# Mutating a nanobody against a bacterial plasmid stabilization protein

The target is a bacterial plasmid stabilization protein: MNYAFHPEALQEYLDGVSWYAHISPRVAEAFILDAEGAIERILTHPRAWPVLEDDVRRCLLKRFPFAIYYCIEDAAITLYAVMHTSRRPGYWRSRTE

The starting binder is a nanobody: QVQLQESGGGLVQAGGSLRLSCAASGGISDLISMGWFRQAPGKEREFVAASFLNYDFTYYADSVRGRFTISRDNAKNTVYLEMNSLKPEDTAVYYCAAMSNLPSGFRSARSYDFWGQGTQVTVSS

In silico complex, binder last:
Amino acid sequence: MNYAFHPEALQEYLDGVSWYAHISPRVAEAFILDAEGAIERILTHPRAWPVLEDDVRRCLLKRFPFAIYYCIEDAAITLYAVMHTSRRPGYWRSRTE
Amino acid sequence: QVQLQESGGGLVQAGGSLRLSCAASGGISDLISMGWFRQAPGKEREFVAASFLNYDFTYYADSVRGRFTISRDNAKNTVYLEMNSLKPEDTAVYYCAAMSNLPSGFRSARSYDFWGQGTQVTVSS
Repeated sequence: MNYAFHPEALQEYLDGVSWYAHISPRVAEAFILDAEGAIERILTHPRAWPVLEDDVRRCLLKRFPFAIYYCIEDAAITLYAVMHTSRRPGYWRSRTE
Repeated sequence: QVQLQESGGGLVQAGGSLRLSCAASGGISDLISMGWFRQAPGKEREFVAASFLNYDFTYYADSVRGRFTISRDNAKNTVYLEMNSLKPEDTAVYYCAAMSNLPSGFRSARSYDFWGQGTQVTVSS
């Protein structure tokens, strides 16, 4: 099963990587591995997480306080947000048109 | 169409240094990352290092961390790989690669859309 980032979700992901890189390169690498693990879990079991609203689902990272919001569309996965868990949910709603 | 041209490979004694260059041309405005992979005889292509073009972030394989440094010159659309303390196991064809999207992971060769032709690095014992 294929996936793609919504452009704003990719920006959020890269911003997160950059933020952790300023702490240390090793922390940023750990963040990348955690996010890639979450994406792999989504691709392997795309319907394992409950629908929160409309068709949007959420997968939490294991080590870092981030969540990946995604939808299943036309047999592909679209990642609509890579969100720090302290942020207010729903800001990404306009991305799911 | 993005085109990548590597240079700087060669033969060096163990403990020596080399600097590789990769110049990018063509439709480069959408590139997210440029980096280096290598392939030793009889092995699969493996990740070495990557640089994010719009961020202050570099990323290394554990086997080269502390010995190799990736850097970039945005004005020249060029990335460099400074290789120090070279070992015979660093012998490989080194490939420059670039990505414009993130369909897999940063260390996965499948995420890189564009590839150079490769430059040979040989480290003698």

The site spans the target's strand residues Y3 and F5 and a helical surface, where L10, Y13, L14, V17, A21, A28 and I32 lie among polar residues such as D15, E29 and E36. The binder's CDR2 lies against the helices, while CDR3 also reaches the strand. Numbering is sequential along each chain and follows no antibody scheme.

All structures and outcomes here reflect how a structure prediction model sees the interface, and none was measured in a laboratory. Each step mutates the binder of the best design so far and is compared with that design.

## 1. G105Y and R107K

These CDR3 mutations are expected to hurt. G105 grazes the target's E36 and R107 rests against its L33, but the variant cannot be placed reliably. Tyrosine may be too bulky here, although the two effects cannot be separated.

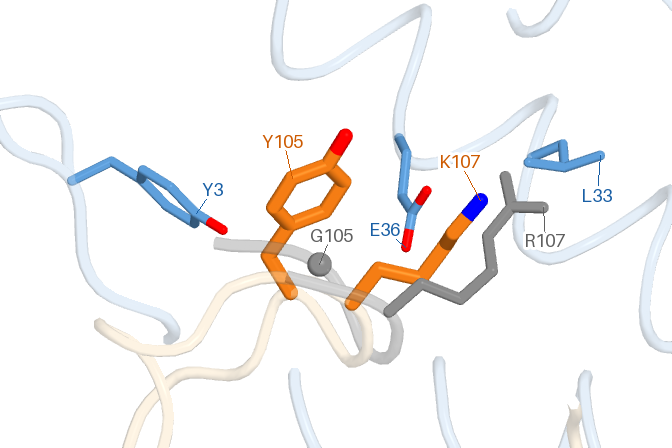
G105Y and R107K near the target's Y3, L33 and E36, with old side chains gray, new ones orange and target residues blue. Dashes in these pictures mark polar contacts in a single prediction; a bond that most other predictions lack is treated as absent in the text.

## 2. F57Y and F106G

Predicted binding is reduced, and the binder's placement is uncertain. Originally, F57 in CDR2 covers the target's V17, A21, A28 and I32, while F106 in CDR3 covers its Y13, L14 and I32. Adding a hydroxyl to one ring or deleting the other could spoil this hydrophobic packing.

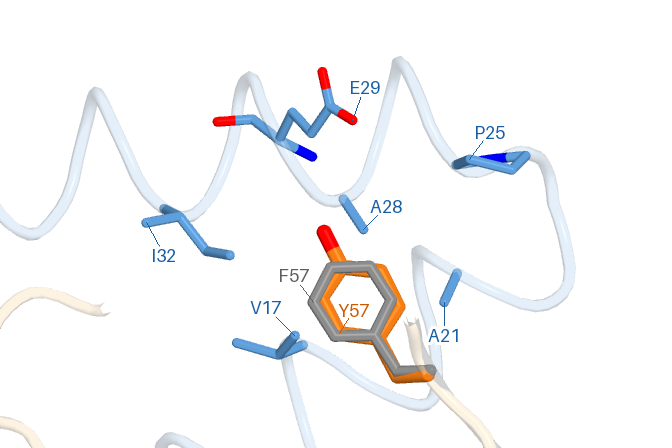
F57Y, laid onto the earlier pose, near the target's V17, A21, P25, A28, E29 and I32.

## 3. P103T

This CDR3 mutation is predicted to boost binding greatly and is carried forward. Proline's backbone hydrogen bond to the target's Y3 gives way to a glancing contact, and the binder's S104 also loses its bond to Y3. These losses do not explain the gain, but removing proline's rigid ring may let the loop settle more comfortably.

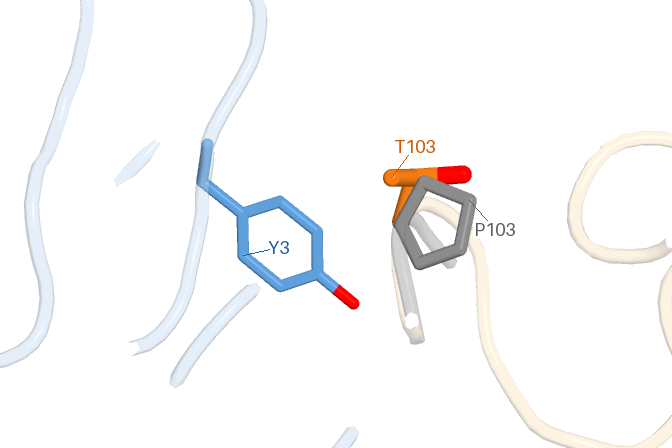
P103T beside the target's Y3.

## 4. I28T and S33T

The pair is expected to help, and both mutations are kept. Neither CDR1 position touches the target steadily, before or after. Relative to the preceding design, however, the binder's F52 gains packing on the target's V17, F57 reaches P25, and S104 recovers its backbone bond to Y3. This suggests an indirect effect on the neighbouring loops.

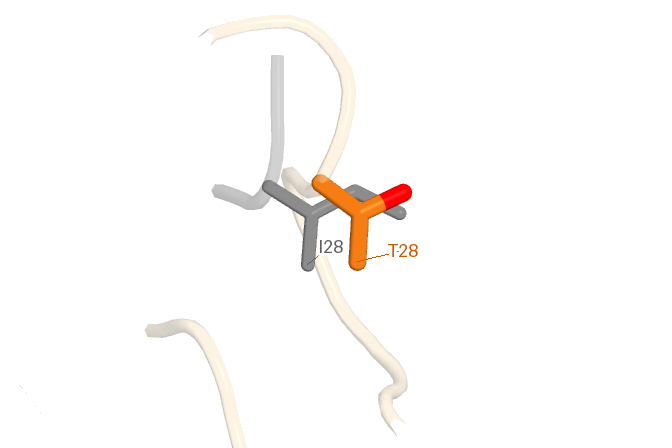
I28T, with no target residue close enough to draw.

## 5. N101L and G105Y

Predicted binding falls sharply with these CDR3 mutations, and no dependable pose emerges. N101 makes no lasting contact beforehand, whereas G105 now forms a backbone hydrogen bond to the target's Y3. As in step 1, a large ring may not fit where glycine sits.

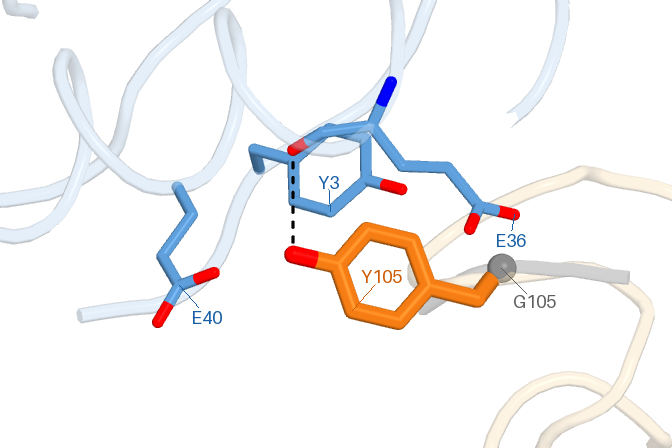
G105Y near the target's Y3, E36 and E40.

## 6. N101L

Alone, this mutation leaves predicted binding essentially unchanged and is not kept. Neither asparagine nor leucine engages the target consistently. That points to G105Y as the likely source of the loss in step 5.

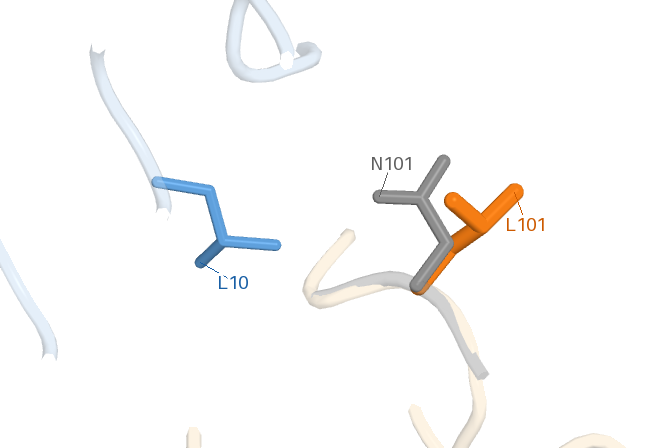
N101L near the target's L10.

## 7. I32W and S104T

Together these are predicted to diminish binding. The binder's I32, in CDR1, lies against the target's L14, a contact tryptophan does not keep. In CDR3, T104 retains the backbone bond to the target's Y3 and adds packing on F5, Y13 and E36.

The pose shifts, however. The binder's F52 leaves the target's V17, and Y55 trades hydrogen bonds with Q11 and D15 for one to the P7 backbone and packing on L10 and Q11. The new contacts apparently do not compensate.

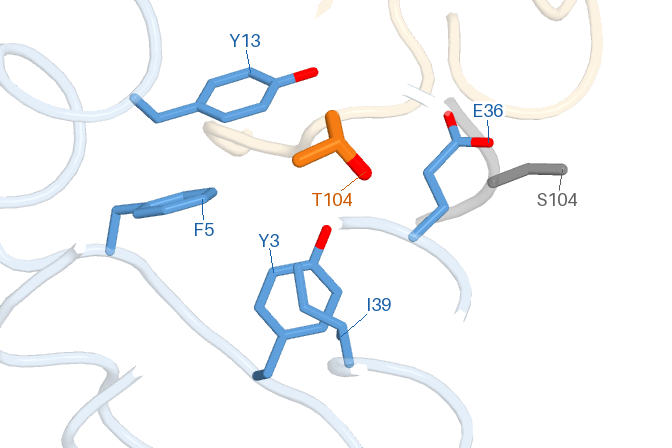
S104T, with the old binder laid onto the new pose, near the target's Y3, F5, Y13, E36 and I39.

## 8. F52N

This CDR2 mutation is expected to hurt badly. Phenylalanine covers the target's L14 and V17, while the small, polar asparagine only brushes L14. The binder's I32 also loses L14, and F57 gains it at the expense of the target's A21 and P25. The F52 ring therefore seems both to bury hydrophobic surface and to position its neighbours.

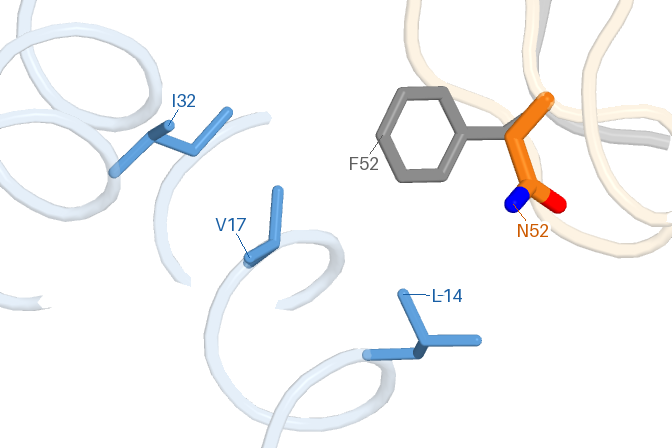
F52N near the target's L14, V17 and I32.

## 9. T58S and N101R

Predicted binding is improved, and this becomes the best design so far. Position 58 in CDR2 skims the target's E29 with either side chain, and position 101 still has no steady partner. The binder's Y59 even loses its packing on the target's I32, so the contacts leave the gain unexplained.

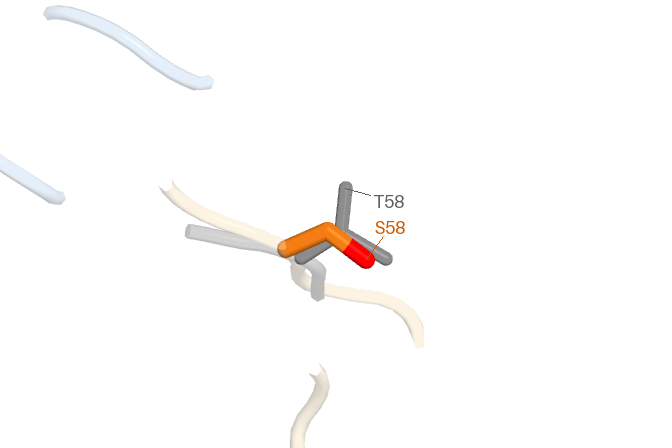
T58S, with no target residue near enough to show.

## 10. S104T

On its own, S104T is predicted to diminish binding. Threonine keeps serine's backbone bond to the target's Y3, but the adjacent binder residue G105 loses its own. A branched side chain may distort the loop where it meets the strand.

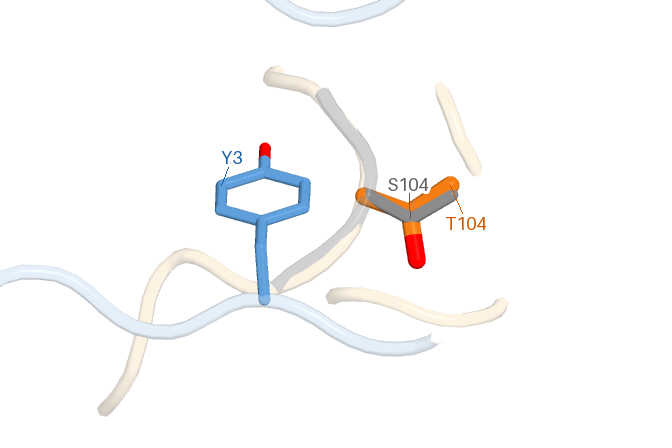
S104T beside the target's Y3.

## 11. L102F and F106E

A large drop in predicted binding follows these CDR3 mutations, and the variant has no trustworthy pose. L102 normally nestles against the target's F5, L10 and Y13, where phenylalanine may be too large. Glutamate at 106 would bring negative charge onto a hydrophobic patch beside the target's E36. Either could be responsible.

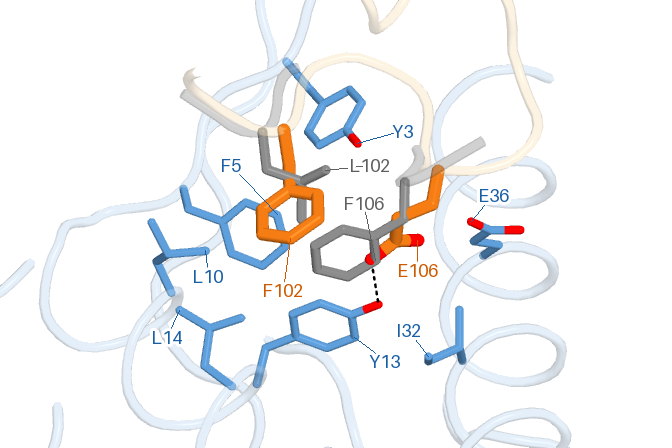
L102F and F106E near the target's Y3, F5, L10, Y13, L14, I32 and E36.

## 12. F52L and F106W

This combination is expected to hurt. Leucine at 52 hardly reaches the target's L14 and V17. Tryptophan preserves the packing of F106 but loses its backbone bond to the target's E36. Elsewhere, the binder's Y59 regains the target's I32 and T103 bonds to Y3, while G105 loses its Y3 bond and the binder's I32 loses L14. Both mutations plausibly disturb the fit.

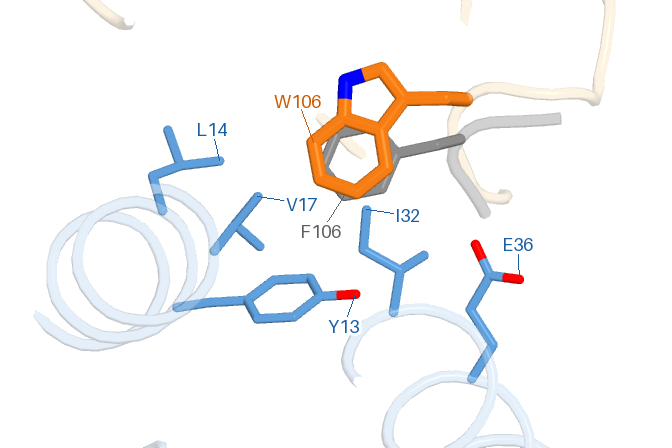
F106W near the target's Y13, L14, V17, I32 and E36.

## 13. S104A and Y112F

These CDR3 mutations, each removing a hydroxyl, are predicted to boost binding and are carried forward. A104 keeps the backbone bond to the target's Y3, so that bond does not need serine's hydroxyl. Position 112 has no stable target contact in either form. The contacts do not reveal which mutation helps.

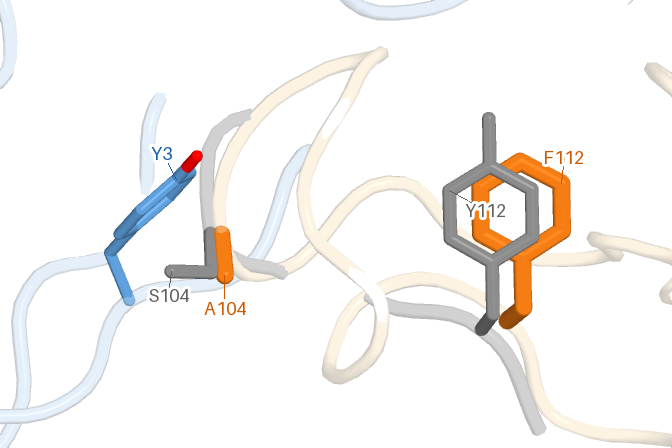
S104A and Y112F, with the target's Y3.

## 14. F52L and F106Y

Predicted binding is reduced. L52 again makes only marginal contact with the target's L14 and V17. Y106 holds the target's Y13, I32 and the E36 backbone bond, but gives up L14. Thinner coverage of L14 from both positions may account for the decline.

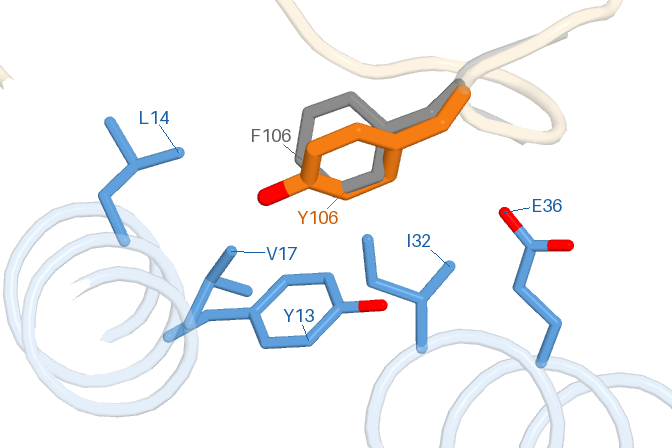
F106Y near the target's Y13, L14, V17, I32 and E36.

## 15. R101F and F106I

The pair is expected to hurt. Position 101 remains without a steady contact. I106 keeps the target's I32 and the bond to E36 but no longer reaches Y13 or L14, and the binder's F57 loses P25. Isoleucine may be too short to span the patch, though R101F could also contribute.

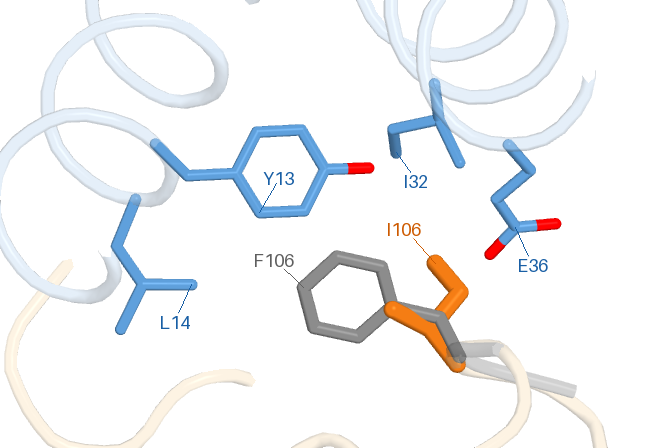
F106I near the target's Y13, L14, I32 and E36.

## 16. F106L and R107Y

Predicted binding is about the same, and neither mutation is kept. L106 loses the target's L14 but retains Y13, I32 and the bond to E36. Y107, like arginine, grazes the target's E29, and also brushes its I32. The binder's I32 and F57 lose the target's L10 and P25, respectively. A ring at 106 thus appears dispensable, at least alongside Y107.

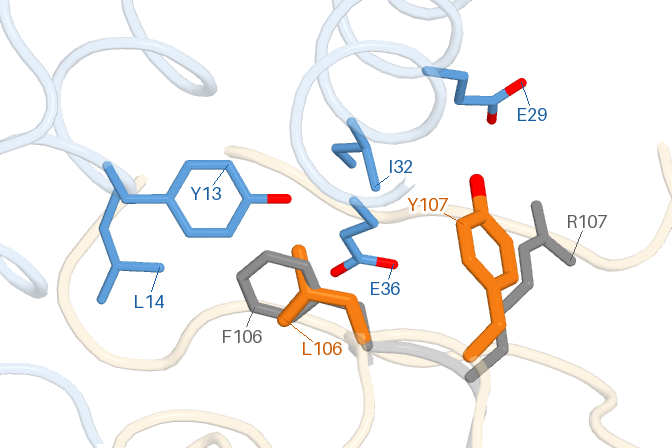
F106L and R107Y near the target's Y13, L14, E29, I32 and E36.

## The final design and what the target favors

The best design overall comes from step 13 and carries I28T, S33T, T58S, N101R, P103T, S104A and Y112F. Its interface is modelled confidently, and its predicted binding is far better than the starting design's.

Final sequence: QVQLQESGGGLVQAGGSLRLSCAASGGTSDLITMGWFRQAPGKEREFVAASFLNYDFSYYADSVRGRFTISRDNAKNTVYLEMNSLKPEDTAVYYCAAMSRLTAGFRSARSFDFWGQGTQVTVSS

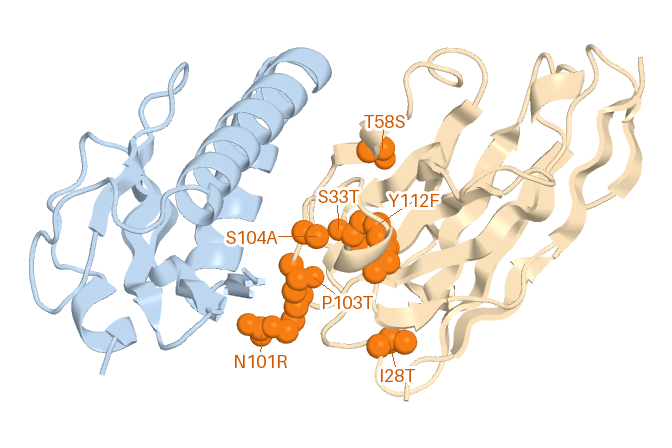
The final complex, with the target pale blue, the binder pale orange and side chains that differ from the start as orange spheres.

The predictions favor hydrophobic coverage of the target's helices. The binder's F52 covers L14 and V17, F57 extends from V17 to the target's I32, and L102 meets F5, L10 and Y13. The binder's I32 adds packing on L10 and L14. Position 106 suits a hydrophobic side chain that reaches Y13 and the target's I32, either phenylalanine or possibly leucine. At the edges, the binder's Y55 hydrogen-bonds to the target's D15, and framework R65 forms a salt bridge with E29 despite the nearby like charge of R26.

At the strand, the predictions favor threonine over proline at binder position 103, followed by small residues, A104 and G105, whose backbones bond to the target's Y3. They disfavor asparagine at 52, threonine at 104 and probably tyrosine at 105. Leucine at 52, tryptophan at 32 and glycine or glutamate at 106 also look unpromising, although each appears only alongside another mutation.